# A helical minibinder on the surface of a response regulator receiver protein

The surface covered by the binder lay on a response regulator receiver protein from Sphingomonadaceae. It consisted of a helix with exposed isoleucine and methionine side chains, bordered by acidic residues, and a neighboring proline-containing loop that led into another helix. All structures and binding effects described here were computed, and none was tested by experiment.

Target sequence: MLGEHMPGVRQTPSNRSSDELVGRLLYVEDNAQIAEITCMMMEDMGLEITQAASAEEALLIAGDGELQFDMVLTDVVMPGLSGVQLARRLNRRWPDLPIVLVSGFSDELAAGYGAQYELLRKPFTRGALLGTLQRHLDGEFYQTV

Starting binder sequence: QRRSREERLERLEQFQEERFRQYPEYEEEVRRQYPGPYDRQEFLFAFLIFVDELERRRRRRRQ

Computed backbone of the complex, before any changes:
Amino acid sequence: MLGEHMPGVRQTPSNRSSDELVGRLLYVEDNAQIAEITCMMMEDMGLEITQAASAEEALLIAGDGELQFDMVLTDVVMPGLSGVQLARRLNRRWPDLPIVLVSGFSDELAAGYGAQYELLRKPFTRGALLGTLQRHLDGEFYQTV
Amino acid sequence: QRRSREERLERLEQFQEERFRQYPEYEEEVRRQYPGPYDRQEFLFAFLIFVDELERRRRRRRQ
Repeated sequence: MLGEHMPGVRQTPSNRSSDELVGRLLYVEDNAQIAEITCMMMEDMGLEITQAASAEEALLIAGDGELQFDMVLTDVVMPGLSGVQLARRLNRRWPDLPIVLVSGFSDELAAGYGAQYELLRKPFTRGALLGTLQRHLDGEFYQTV
Repeated sequence: QRRSREERLERLEQFQEERFRQYPEYEEEVRRQYPGPYDRQEFLFAFLIFVDELERRRRRRRQ
């Protein structure tokens, strides 16, 4: 009796077509057009995005106080500090903060970064981005009508 | 007051169309380097990555 209609399944909210994730994400990208399109993808998933144009700006935004973000998505290759250097500084302060690195196709020689951090190759599909982000963000329980 | 998602996408697509007009070879090169299928937004993203990478290569070759 119990097993045939006792769901072990979390209920999902009805009528949400774009609220697949919940969270605050710090996104670091120096190219404004790339930043805009990527922010649009993530906002469509339900995320609240704070964008920084450099690792230095990201450090200023993160500050020294309480953590304001649930995860970070950062390019590896940027002027100034790299995404790897940024990730290490943030994780020194917040060791459990999830950080995903974004690398271009020509950055294959930097594959050693993947041993320390999850690596997302660009360009990526919406599905690949969603799957990557979902692994690092706990979804809220959803309910149906 | 933020522009709608569609208006933001259209502005980026206008940027893309201008670049394809100026450099007709770019559309084929993007499709070759980043084969699909990609939807509208994903292809625009791939195009923006292509342009960014091309400009980075030009800077590296001059240094």

The 63-residue binder met this surface mainly through two helices. Helix 1 laid L9 and L12 against the target helix spanning Q33 to D44, while binder R5 and R8 paired with its acidic side chains. Helix 3 lay between that helix and the target loop from K122 to T125, which binder loop residues Y34 and Y38 also touched. Each step made one or two swaps in the best design so far and was compared with it.

## The margins of the hydrophobic patch

The first step combined R5Q and L48T, and gave a predicted loss. Binder R5 had formed a salt bridge with target D44, whereas the neutral glutamine found no lasting partner. Binder L48 had rested on target Q33 and I37, but the smaller, more polar threonine only grazed target I34. The binder also shifted on the surface. A charge pair and a hydrophobic contact disappeared together, so their effects could not be separated.

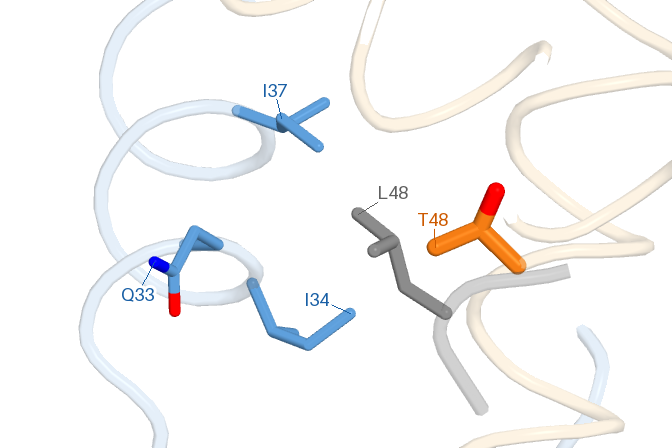
L48T beside target Q33, I34 and I37, with the old side chain in gray, the new one in orange and target residues in blue. Throughout, dashed lines are the polar contacts of just the one model drawn; some don't hold up in repeat predictions, and the text doesn't count them.

Y38F with E53Y also scored below the starting design. Without its hydroxyl group, binder residue 38 no longer stayed against target T125. In helix 3, the new tyrosine leaned on target F105 in place of the hydrogen bond from binder E53 to target S106. Binder A46 also lost target P123, and the added aromatic contact apparently did not make up for what was given up.

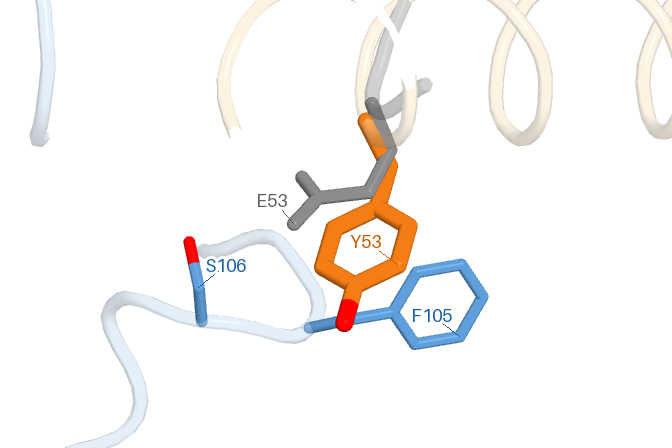
The E53Y swap, shown with target F105 and S106.

Predicted binding was essentially unchanged by R5K and E53D, and the starting design was retained. Lysine preserved the salt bridge to target D44, although without arginine's additional packing. The shorter aspartate only just reached target S106. This suggested that a positive charge could suffice at binder position 5 and that the hydrogen bond from position 53 mattered little.

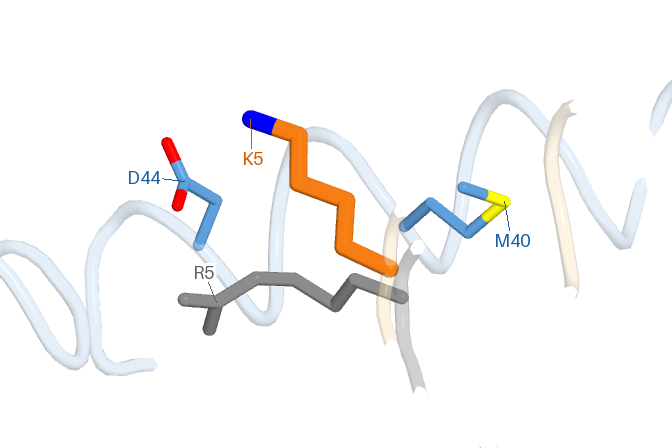
R5K next to M40 and D44 of the target.

## The center of the interface

F45L, made alone, scored about level with the starting design and was not kept. Binder F45 had spanned the target's helix and loop, touching I37, M41, P123 and F124. Leucine held all of these except P123, while binder Q41 and L44 lost contact with target M41 and I37, respectively. An aromatic ring therefore seemed dispensable at this central position.

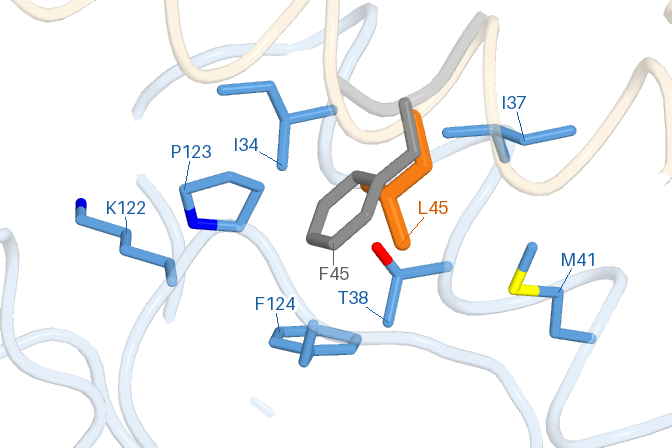
F45L among target residues including I37, M41, P123 and F124.

Pairing E42Q with I49M weakened predicted binding. Binder E42 had lain against target T125 and formed a hydrogen bond to the backbone of target R126, near a helix start, where a negative charge is often favorable. Glutamine merely brushed R126. Methionine kept the isoleucine's contacts with target I34, K122 and P123 and added F124, but binder F45 and A46 came away from P123. Either swap could have unsettled the fit along the loop.

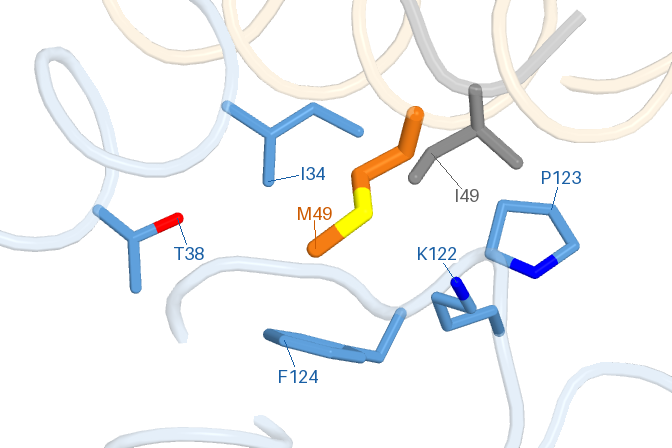
I49M with target I34, K122, P123 and F124.

L12F and L48I together brought a large predicted loss. Binder L12 had fitted against target Q33, E36 and I37, of which the bulkier phenylalanine retained only I37. Isoleucine at binder position 48, branching closer to the backbone than leucine, gave up target Q33 and I37 for a glancing contact with I34. Both replacements were hydrophobic, which implied that shape mattered in at least one of these positions.

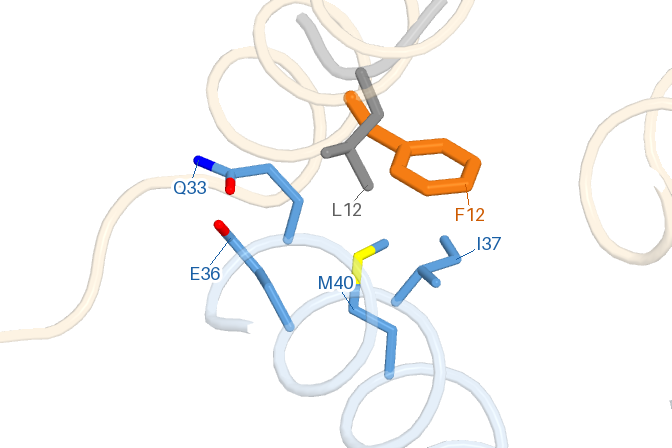
L12F against target Q33, E36, I37 and M40.

The design carrying R8H and F45W scored far below the best design so far. Histidine made a hydrogen bond to target E36 and still touched M40, but lacked the arginine's salt bridges to target E36 and E43. Tryptophan reached further than phenylalanine, adding target T38, T125, R126 and L129 while leaving P123. Binder Y38 and A46 lost their contacts with the target loop, so the wider reach of one residue came with losses around it.

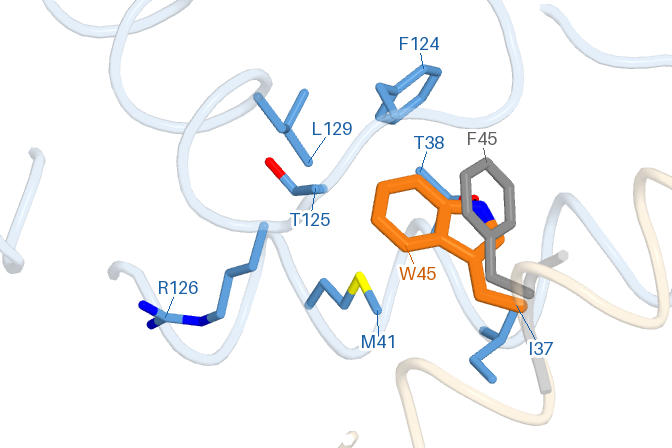
F45W surrounded by target I37, T38, M41, F124, T125, R126 and L129.

The single swap Q41N led to a predicted loss. Binder Q41 had rested on target I37 and M41, and asparagine, one methylene shorter, made no persistent contact. Binder E42 also lost its hold on target T125 and R126, and binder R8 its salt bridge to target E43. Since the amide group was conserved, insufficient reach was the likeliest explanation.

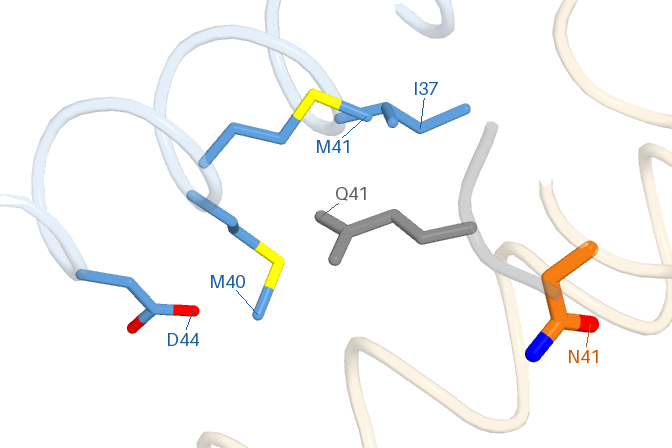
Q41N near target I37, M40, M41 and D44.

F45Q made no appreciable difference to predicted binding, leaving the starting design in place. Glutamine covered the same target residues as phenylalanine, namely I37, M41, P123 and F124, and added a hydrogen bond to the F124 backbone. Binder D39 and Q41 also gained polar contacts with target R126. The backbone partner may have offset the cost of placing an amide in hydrophobic surroundings.

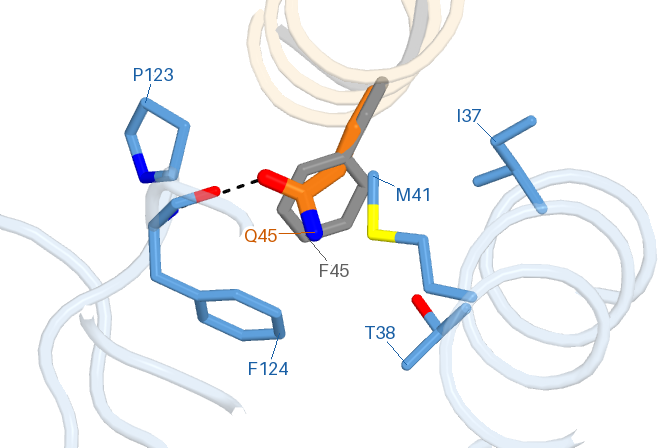
F45Q with target I37, M41, P123 and F124, the old binder superimposed on the new pose.

## The target helix and the adjoining loop

With L12K, predicted binding was much weaker. Lysine retained target I37 but lost the leucine's contacts with Q33 and E36. The binder moved, its Q41 left the target helix, and its E42 lost the hydrogen bond to target R126. Despite the nearby target E36, the lysine formed no salt bridge. This isolated swap suggested that a compact hydrophobic residue at position 12 helped to seat the whole binder.

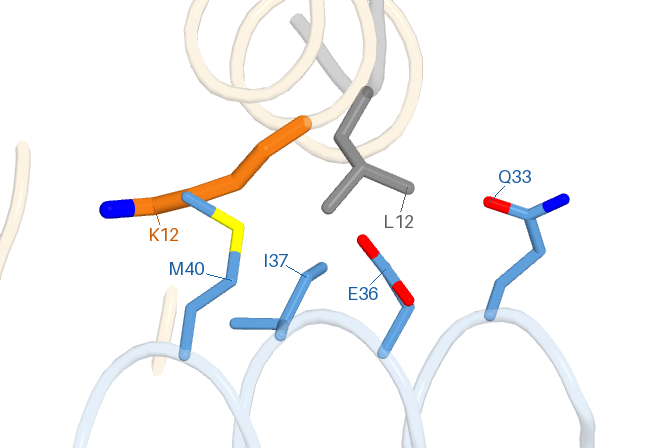
L12K facing target Q33, E36, I37 and M40.

A46E combined with R56S scored below the best design so far. The small binder A46 had sat against target P123, whereas glutamate lay against T125. Serine could not replace the salt bridge from binder R56 to target D30. The pose changed, and binder Y34 and Y38 both lost their contacts with the target loop. Crowding near the proline and the missing charge pair were both plausible causes.

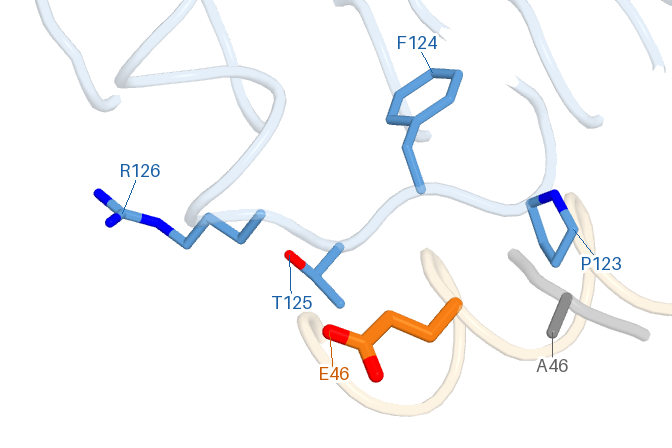
A46E alongside target P123, F124, T125 and R126.

A large predicted loss followed R5Y with F45W. Tyrosine touched target M40 instead of pairing with D44. Tryptophan this time contacted only target I37, M41 and F124, while binder Y38 lost target T125 and binder E42 lost its backbone hydrogen bond. Both tryptophan designs had thus fared badly, consistent with an oversized ring, but each had also lost an arginine from helix 1.

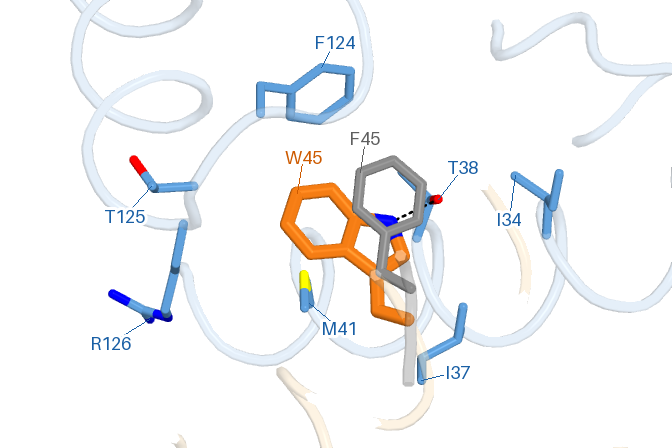
F45W with nearby target residues, including I37, M41 and F124.

Q41E together with I49V produced a predicted gain, and this became the best design so far. Glutamate exchanged the glutamine's packing on target I37 and M41 for a salt bridge with target R126, despite approaching the like charge of target D44. Binder D39 also paired with R126. Valine kept target K122 and P123 but released I34. The new charge pairs offered a reasonable explanation, although neither swap was tested alone.

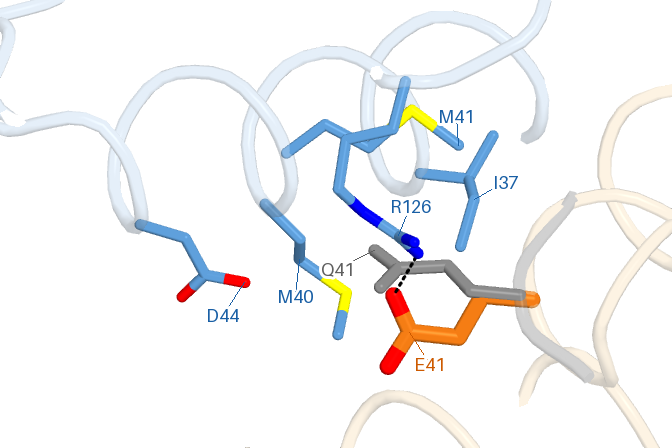
Q41E with target I37, M41, D44 and R126.

On this new background, V49G made predicted binding far weaker. Valine had packed against target K122 and P123, whereas glycine only skimmed target I34, and the salt bridge from binder D39 to target R126 disappeared. Removing the side chain probably left a gap beside the loop, and glycine's flexibility may also have loosened helix 3.

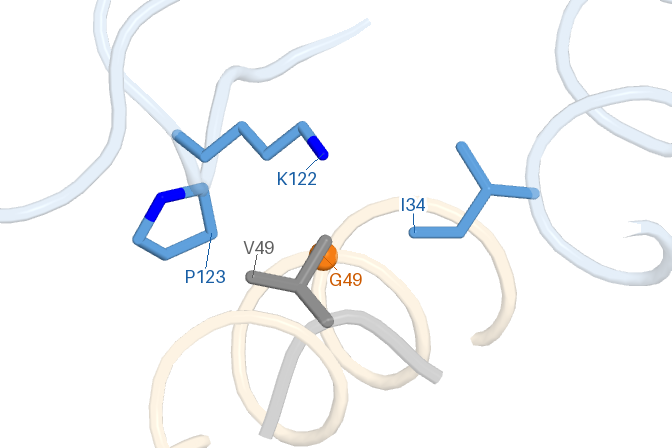
V49G beside target I34, K122 and P123.

The step combining L9V and A46P scored below the best design so far. The shorter valine scarcely reached target M40, on which binder L9 had rested. Proline maintained the alanine's contact with target P123, but binder Y38 and D39 lost target T125 and R126, respectively. Proline lacks the backbone hydrogen that supports a helix, so local distortion may have contributed alongside the reduced packing.

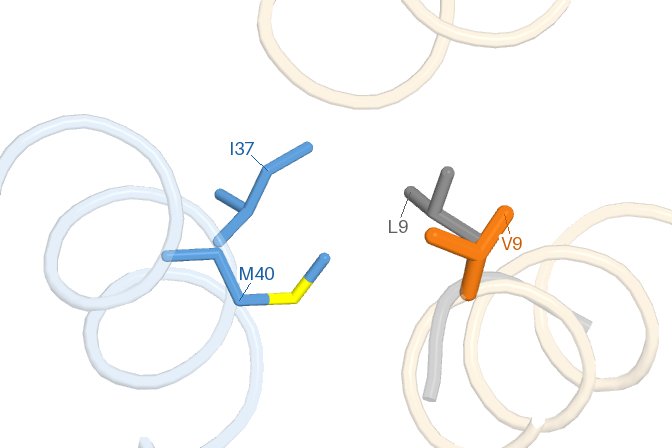
L9V near target I37 and M40.

F45L, now made alongside the retained E41 and V49, strengthened predicted binding and was carried forward. Leucine kept the phenylalanine's contacts with target I37, P123 and F124 and gave up M41. In the starting design, the same swap had lost P123 instead and had been neutral. The contacts alone did not explain the gain, but the comparison indicated that the value of leucine depended on its neighbors in helix 3.

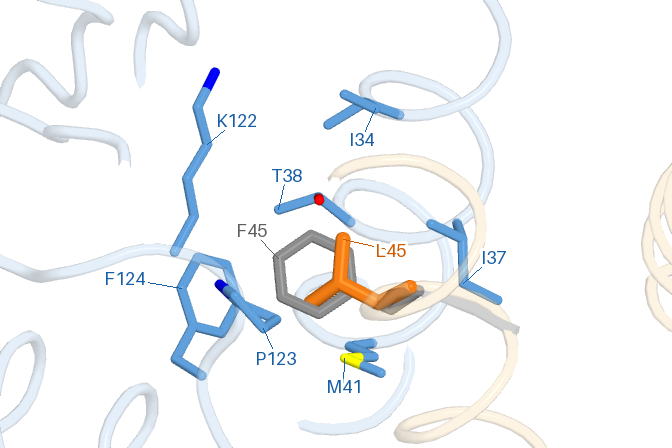
F45L in the binder carrying E41 and V49, with target I37, M41, P123 and F124.

## The interface as a whole

The best design overall carried Q41E, F45L and I49V, on successive turns of helix 3. It scored above the starting design, and its interface was predicted with confidence.

Final binder sequence: QRRSREERLERLEQFQEERFRQYPEYEEEVRRQYPGPYDREEFLLAFLVFVDELERRRRRRRQ

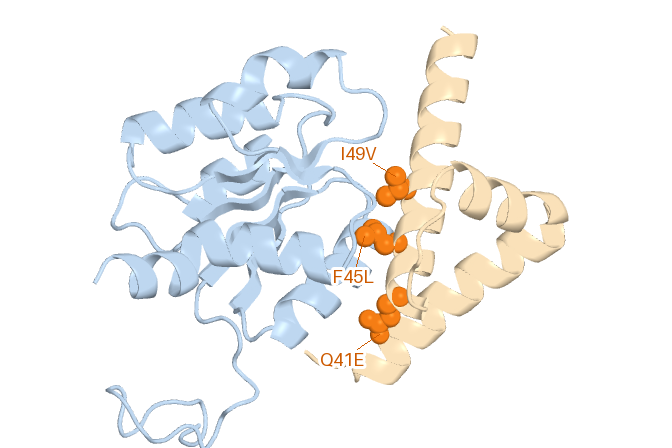
The final complex, with the target in pale blue, the binder in pale orange and side chains that differ from the start as orange spheres.

The predictions favored medium-sized aliphatic side chains over the target's hydrophobic patch. Binder L12 and L48 covered target Q33 and I37, binder L45 joined target I37 to P123 and F124, and binder A46 and V49 fitted against P123. The clearest evidence concerned position 12, where lysine was costly, and position 49, where glycine was. Position 45 was more tolerant, accepting phenylalanine or glutamine in the starting design, with leucine preferred to phenylalanine in the final context.

Around this center, the predictions favored complementary charges: positive residues at binder positions 5 and 8 for target D44, E36 and E43, and acidic residues at binder positions 39, 41 and 42 for the side chain and backbone of target R126. They argued against shortening position 41 to asparagine. Less directly, because the evidence came from paired swaps, they also argued against tryptophan at 45, phenylalanine at 12, glutamate or proline at 46, β-branched replacements for the leucines at 9 and 48, and removal of the positive charges at 5 and 8.